Nanobody mutants against Dinghuibacter 7,8-dihydroneopterin aldolase

Target, 7,8-dihydroneopterin aldolase from Dinghuibacter (possibly one domain of it): MTIHLENLRFYGYHGLYVHEQKLGAWFELDVSLEWPDPDRPIRHLHETVNYVAVYDLVKARMALPEELLETLAMEMAHLLKDHFPQLSGVGIRVTKINPPLLNFQGTVAVEYRKSF

Starting nanobody, numbered sequentially along the chain: QVQLVESGGGLVQAGGSLRLACIASGRTLSNYNVAWFRQAPGKEREFVAAIRSKDGSTYYGESVKGRFTISRDNAKNTVYLQMNRLKPEDTAVYFCAATPPSIKYLDNERGYLFWGQGTQVTVSS

Predicted structure:
């Protein structure tokens, strides 16, 4: 079973440089959560990963500035595993939209996947 | 969910000691930086002490340095605050807080993801 939270948008202050930490940028977060297949159709909320709880957790972590996007993605994956121990895998993609760099137009993205 | 619960608060005479404990239900604290903050009535929340998960480094607010000791017992999944030579000005609600290992500044309350409900410490004259 895999659940996807896609195209989550957050304004944040992640970055190594002081101007990034002061000005901020828009970030896009994509989350994939994997867990063992059930033997039968899921019918109740307690039988699945609550995606509202996932959203609240990733929103809270995105609000804490991080220097490296690699660190943010790796910690996000472990944070999700800690809160949802049934997970067999977590994928995190963090995209910085229009980073405030000279002569840079576009995005920078980091993707991290961990199996448990 | 990670839930923090403080214990060990109470009433103590000036000059006495108390030991606060912070436990996490359901998950380990060993992967988190842990801090104590306190808030007296009508005052802003104040940093007390922190212990870093990576290397066990400890940090203290100026008003408690030399009197309070923060420690970690991973076997019991517990962080302790030993409070010695207590003064009436130490009277406050004490909160335990936790944040991931990468968070750089441990004395800033805004850097913490998880908070306990607090335990009252009252120091009488």
């Amino acid at each position: 079973m895999t659940i996807h939270l896609e195209n989550l948008r957050f304004y944040g202050y992640h970055g190594l440089y002081v101007h990034e930490q002061k000005l901020g940028a828009w970030f896009e977060l994509d989350v994939s959560l994997e867990w063992p297949d059930p033997d039968r159709p899921i019918r109740h909320l307690h039988e699945t990963v609550n995606y509202v709880a996932v959203y609240d957790l990733v929103k809270a972590r995105m609000a804490l500035p991080e220097e490296l996007l690699e660190t943010l993605a790796m910690e996000m994956a472990h944070l999700l595993k800690d809160h949802f121990p049934q997970l067999s895998g977590v994928g995190i993609r963090v995209t910085k939209i229009n980073p405030p760099l000279l002569n840079f137009q576009g995005t920078v993205a980091v993707e991290y996947r961990k199996s448990f | 969910q990670v839930q923090l619960v403080e214990s060990g608060g109470g009433l103590v005479q000036a000059g006495g000691s108390l030991r606060l404990a912070c436990i996490a239900s359901g998950r380990t604290l060993s992967n988190y930086n842990v801090a104590w903050f306190r808030q007296a009535p009508g005052k802003e929340r104040e940093f007390v002490a922190a212990i870093r998960s990576k290397d066990g480094s400890t940090y203290y607010g100026e008003s408690v340095k030399g009197r309070f000791t923060i420690s970690r017992d991973n076997a019991k999944n517990t962080v302790y605050l030993q409070m010695n030579r207590l003064k009436p000005e130490d009277t406050a609600v004490y909160f335990c807080a936790a944040t991931p290992p990468s968070i750089k500044y441990l004395d800033n309350e805004r850097g913490y993801l998880f908070w306990g409900q607090g335990t009252q410490v009252t120091v009488s004259s």

All structures and binding outcomes here come from computation, and none is measured.

Mutant 1. P101N, compared with the starting design, is predicted to reduce affinity sharply. Pro101, in the binder's CDR3, only grazes target Glu75, yet with asparagine the nanobody finds no reliable docked position. So small a contact does not explain the loss; proline restricts the backbone and may be holding the loop in shape. The starting design remains the incumbent.

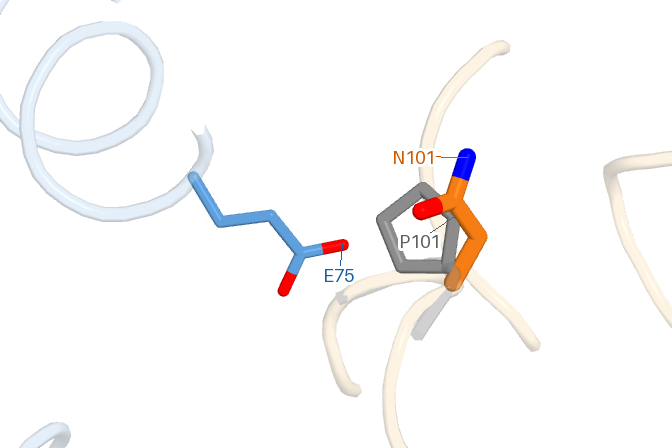
P101N near target Glu75, overlaid on the earlier pose, with the old side chain gray, the new one orange and target residues blue. These views use one predicted model apiece and draw its polar contacts as dashes; the text follows the consensus of the predictions, so the two can differ.

Mutant 2. If I had to sum up the prediction for S102A, it'd be much worse. Ser102 in CDR3 hydrogen-bonds to target Arg61, Glu66 and Glu75, and its backbone also bonds to Glu75. Alanine removes just the hydroxyl, and no dependable pose remains. A group that can both donate and accept hydrogen bonds seems well suited to this cluster of mixed charges.

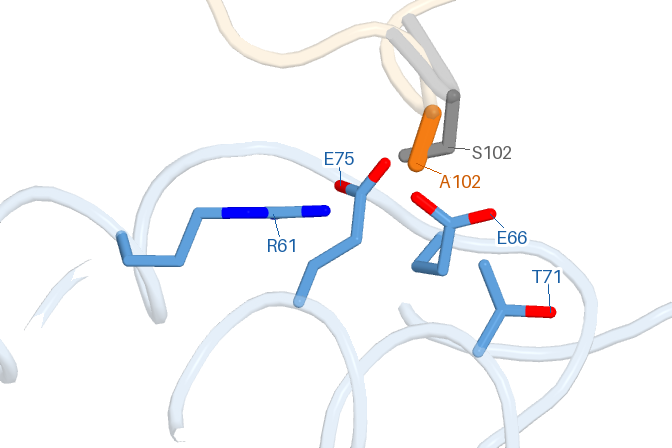
S102A overlaid on the earlier pose, with target Arg61, Glu66, Thr71 and Glu75.

Mutant 3. Under S102K, the predicted affinity falls steeply. A positive charge might seem a good match for target Glu66 and Glu75, but serine's hydrogen bonds give way to a complex that cannot be modelled with confidence. Lysine is probably too long for the site, and it would bring like charge close to target Arg61.

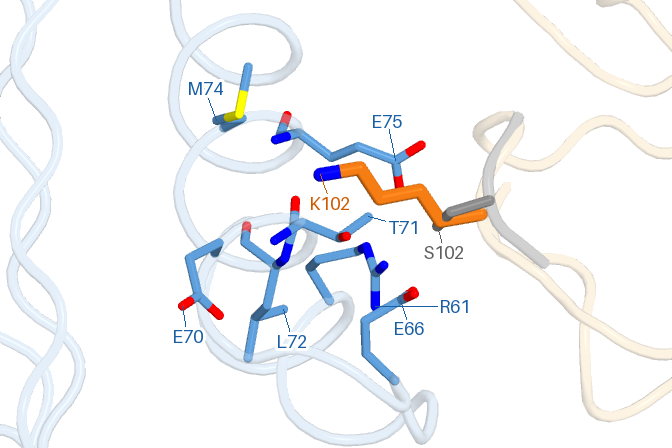
S102K overlaid on the earlier pose, among target residues including Arg61, Glu66 and Glu75.

Mutant 4. R110F is predicted to preserve roughly the incumbent's affinity. Arginine at this CDR3 position only brushes target Leu64, and phenylalanine does the same. Trading a charge for a ring matters little, presumably because the side chain lies outside the main contact area. The mutation is not kept.

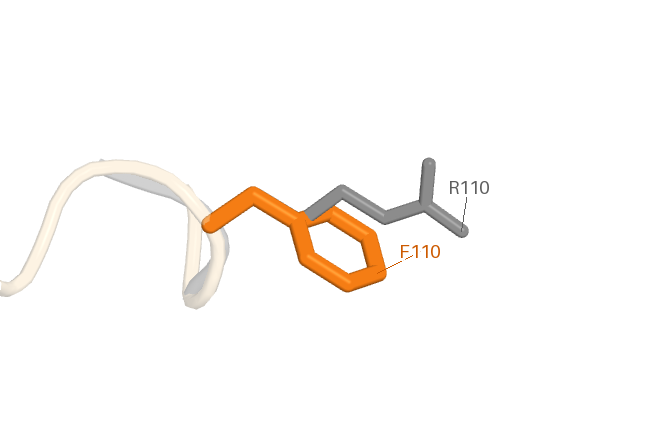
R110F, with no target residue close enough to be drawn.

Mutant 5. In short, the forecast for Y32H is much worse. Tyr32 in CDR1 donates a hydrogen bond to Asp82 on a target helix, whereas the histidine mutant has no trustworthy pose. Histidine is also aromatic and can donate a bond, but it is shorter and may not span the same gap.

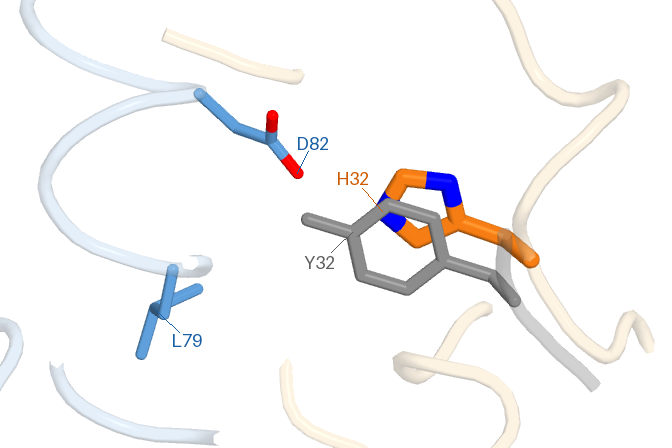
Y32H beside target Leu79 and Asp82.

Mutant 6. With R27F, the modelled affinity moves upward. Arg27 in CDR1 hydrogen-bonds to the backbone of target Asp82 and lies against Asp82 and Pro85. Phenylalanine gives up that bond and rests on target His83 instead. An uncharged, greasy side chain may suit this end of the helix better than a charged one that is costly to strip of water. R27F becomes the incumbent.

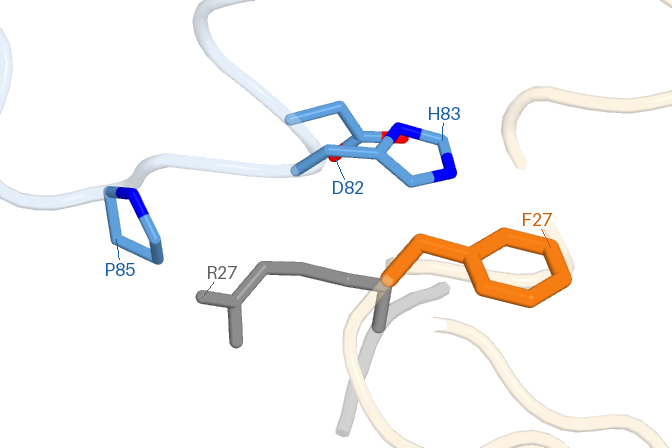
R27F with target Asp82, His83 and Pro85.

Mutant 7. G26T, compared with the incumbent, is predicted to enhance affinity. Gly26 in CDR1 has only glancing contact with target Asp82 and His83, and threonine merely skims Asp82. The contacts do not account for the gain, though a branched residue in place of flexible glycine could steady the loop. The incumbent is now G26T/R27F.

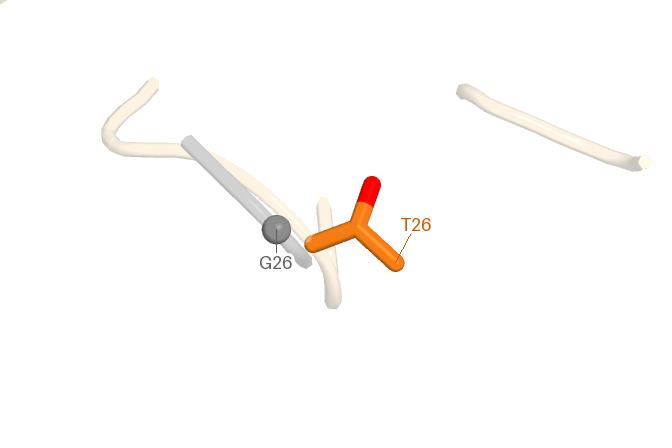
G26T, with no target residue near enough to appear.

Mutant 8. If I had to sum up F114T in a word, the prediction would be worse. Phe114 in CDR3 sits against target Leu57, Leu79 and His83, a largely nonpolar helical surface. Threonine keeps no lasting contact, and binder Asn31 also loses a hydrogen bond to target Asp82. The small polar side chain likely leaves bare a patch that the ring covers.

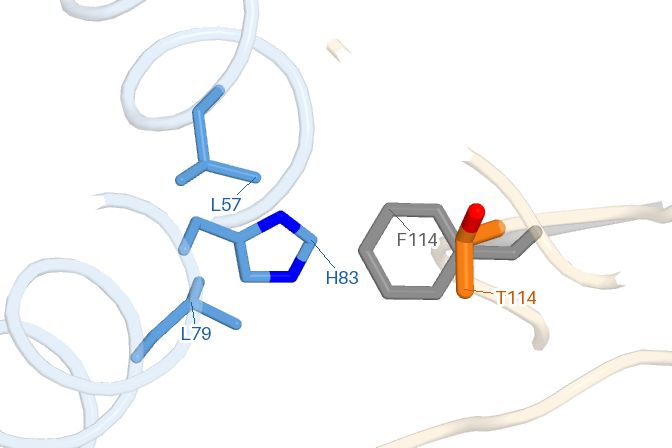
F114T facing target Leu57, Leu79 and His83.

Mutant 9. Under T28N, the predicted affinity hardly moves. Thr28 in CDR1 is only just in reach of target Asp82, and asparagine makes no consistent contact with the target. Neither small polar residue appears to contribute much, and the incumbent keeps threonine.

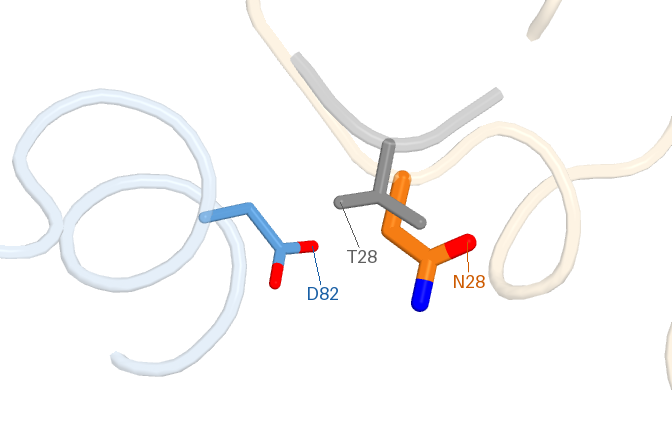
T28N near target Asp82.

Mutant 10. F27M is expected to leave affinity near the incumbent's. Where Phe27 leans on target His83, methionine only lightly touches Asp82 and His83, while Gln3 in the binder's framework gains a hydrogen bond to His83. That bond may offset the looser packing, or this CDR1 position may simply favor a nonpolar side chain without needing a ring. Phe27 stays.

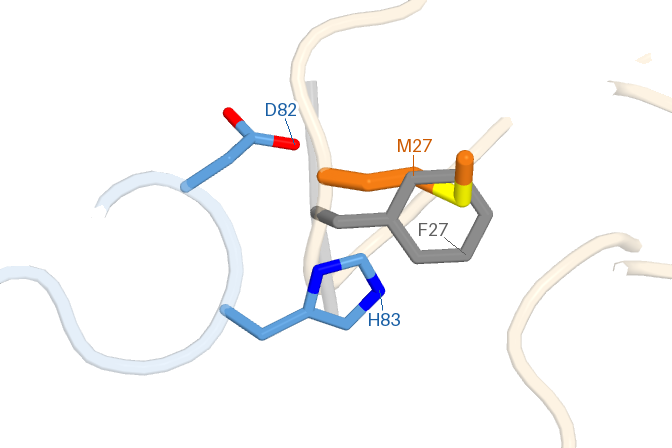
F27M with target Asp82 and His83.

Mutant 11. The computed verdict on P101S is much worse. Serine grazes target Glu75 just as proline does, but the neighboring binder residue changes: Ser102 loses both its side-chain and backbone hydrogen bonds to Glu75 and now only rests against it. Together with P101N, this suggests that proline matters because it positions Ser102.

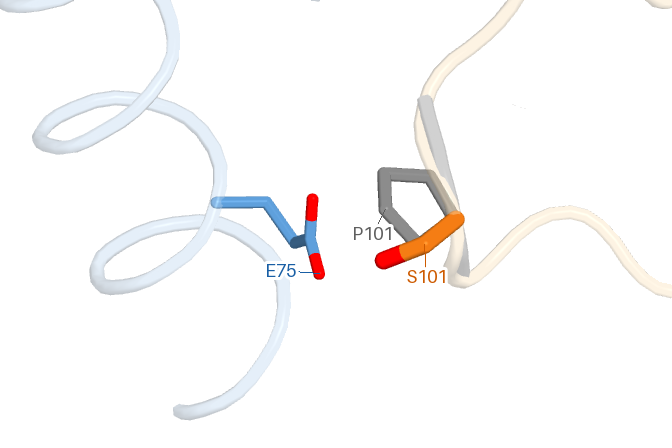
P101S beside target Glu75.

Mutant 12. Under Y32K, the modelled affinity moves downward. In the incumbent, Tyr32 lies against target Leu79 and Asp82 and hydrogen-bonds to Asp82 and His83. Lysine replaces all this with a salt bridge to Asp82, which gains a bond from the backbone of binder Thr28 and loses the one from Asn31. Lysine's reach may be why it costs less than histidine, but neither seems to match tyrosine's pairing of a broad ring with a hydroxyl at its tip.

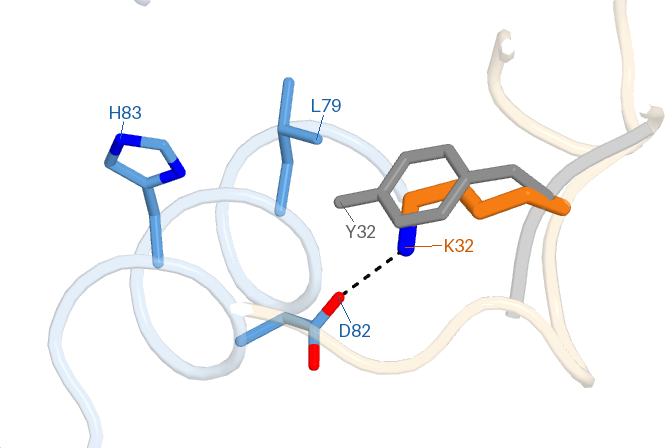
Y32K with target Leu79, Asp82 and His83.

Mutant 13. F114Y, compared with the incumbent, is predicted to reduce affinity greatly. Tyrosine keeps phenylalanine's contacts with target Leu57, Leu79 and His83 and adds a hydrogen bond to His83, while the bond from binder Asn31 to target Asp82 disappears. These changes do not explain a loss larger than threonine's. Perhaps the hydroxyl crowds a snug site or is costly to bury; both substitutions fit a preference for a fully nonpolar ring.

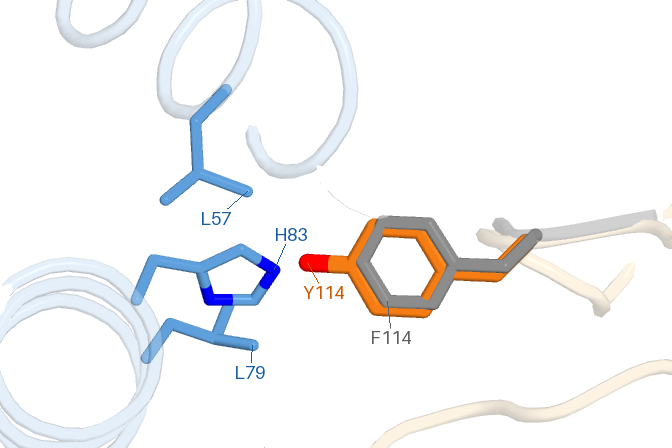
F114Y against target Leu57, Leu79 and His83.

Mutant 14. Put briefly, the prediction for K104Q is much worse. Lys104 in CDR3 forms a salt bridge with Glu67 in a target loop, and glutamine holds no stable contact. Losing the positive charge is the likely cause, since this loop is acidic, with Glu66 next to Glu67.

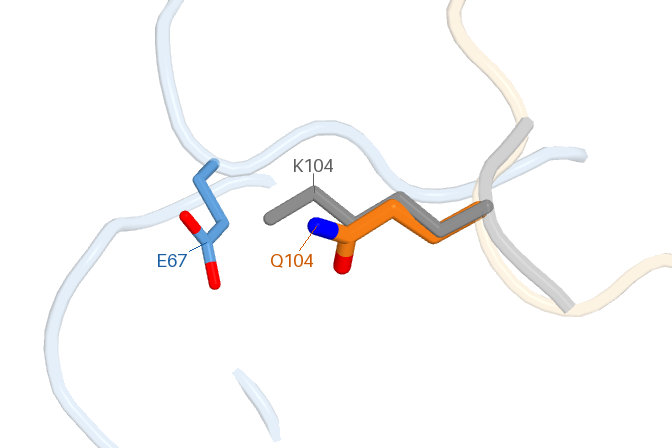
K104Q near target Glu67.

Mutant 15. With S102R, the expected affinity drops a long way. Serine's hydrogen bonds to target Arg61, Glu66 and Glu75 again give way to an uncertain pose, although arginine has donors to spare. With alanine lacking the hydroxyl and both long cations faring badly, the site appears to need a side chain that is small as well as polar.

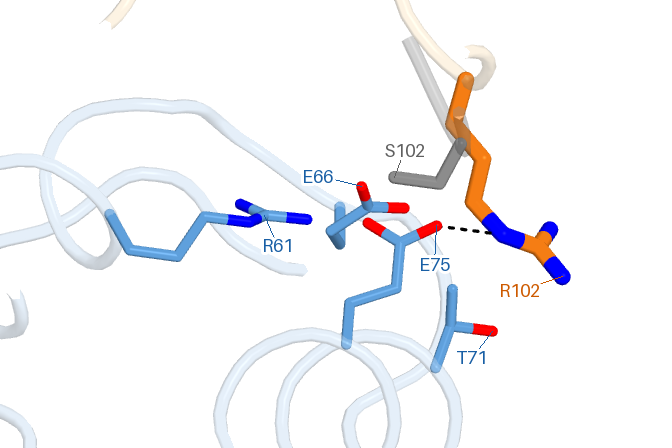
S102R with target Arg61, Glu66, Thr71 and Glu75.

Mutant 16. I103D is predicted to bind far more weakly than the incumbent. Ile103 in CDR3 makes a hydrophobic contact with Leu64 in the target loop, and with aspartate no convincing complex emerges. A carboxylate is a poor partner for leucine, and it may also be repelled by that loop's glutamates.

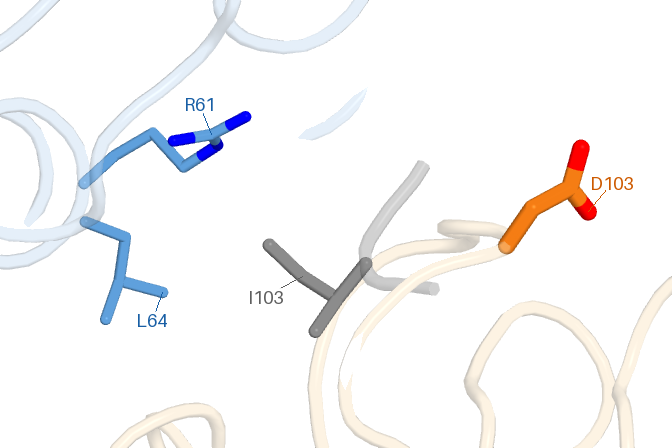
I103D overlaid on the earlier pose, with target Arg61 and Leu64.

Mutant 17. If I had to give the prediction for G111Y in a word, it'd be neutral. Gly111 in CDR3 scarcely meets target Leu64, while tyrosine reaches out to lie on target Pro65. Aromatic rings often pair well with proline, but this contact may be too exposed to add much, or may be offset by the loss of glycine's flexibility. The incumbent is unchanged.

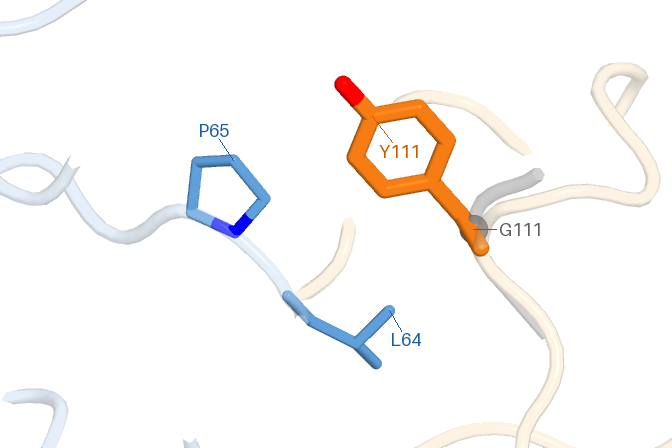
G111Y beside target Leu64 and Pro65.

Mutant 18. Under L113F, the predicted affinity moves upward. In the incumbent, Leu113 in CDR3 contacts target Ala60, Arg61 and Leu64. Phenylalanine keeps these, extends to Leu79 and makes a backbone hydrogen bond to His83. Elsewhere, binder Pro100 settles against target Leu79, and Phe114 against Asp82. Phe27 leaves His83, Asn31 loses its bond to Asp82, and the Lys104 salt bridge to Glu67 is gone. The larger ring probably fills the nonpolar surface between the helices well enough to outweigh these losses. L113F joins the incumbent.

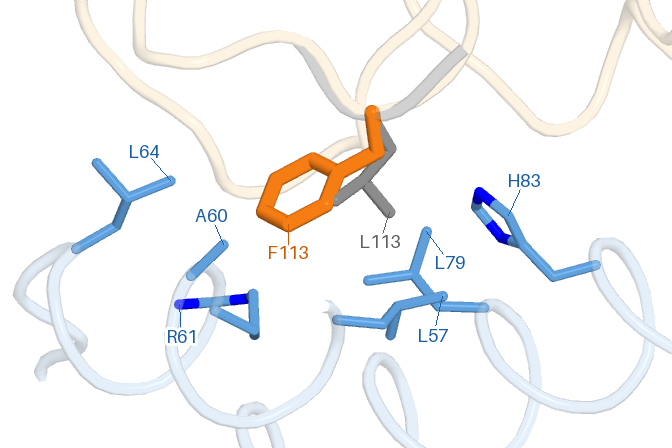
L113F with target Leu57, Ala60, Arg61, Leu64, Leu79 and His83, the old binder overlaid on the new pose.

The best design is G26T/R27F/L113F. It is predicted to bind far better than the starting nanobody, and its interface is modelled with moderate confidence.

Final sequence: QVQLVESGGGLVQAGGSLRLACIASTFTLSNYNVAWFRQAPGKEREFVAAIRSKDGSTYYGESVKGRFTISRDNAKNTVYLQMNRLKPEDTAVYFCAATPPSIKYLDNERGYFFWGQGTQVTVSS

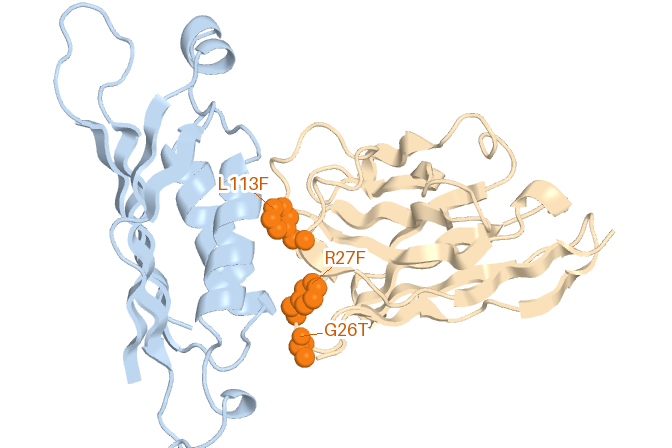
The whole final complex, with the target pale blue, the binder pale orange and the side chains that differ from the start as orange spheres.

The predictions favor a binder whose CDR3 covers the target's nonpolar surface and anchors in the charged cluster beside it. For the cover, they favor phenylalanine at binder position 113, against target Ala60, Arg61, Leu64 and Leu79, and again at 114, against Leu79, Asp82 and His83. Hydrophobic Ile103 meets target Leu64, and Pro100 lies on Glu75 and Leu79. The anchor is the small hydroxyl side chain of Ser102, bonded to target Arg61, Glu66 and Glu75 and apparently held in place by Pro101. Lysine is preferred to glutamine at 104, even though its salt bridge is absent from the final model.

In CDR1, the predictions favor tyrosine at 32, reaching target Leu79 and Asp82, a nonpolar side chain at 27, where phenylalanine ends up against Asp82, and threonine over glycine at 26. Binder positions 28, 110 and 111 tolerate the substitutions tried without benefiting from them.

The changes to avoid are replacing Pro101, removing the hydroxyl or adding a long cation at 102, putting an acid at 103, neutralizing 104, swapping Tyr32 for histidine or lysine, and introducing a polar group at 114. A new hydrogen bond or salt bridge does not by itself raise predicted affinity here, and the existing nonpolar packing is generally worth more.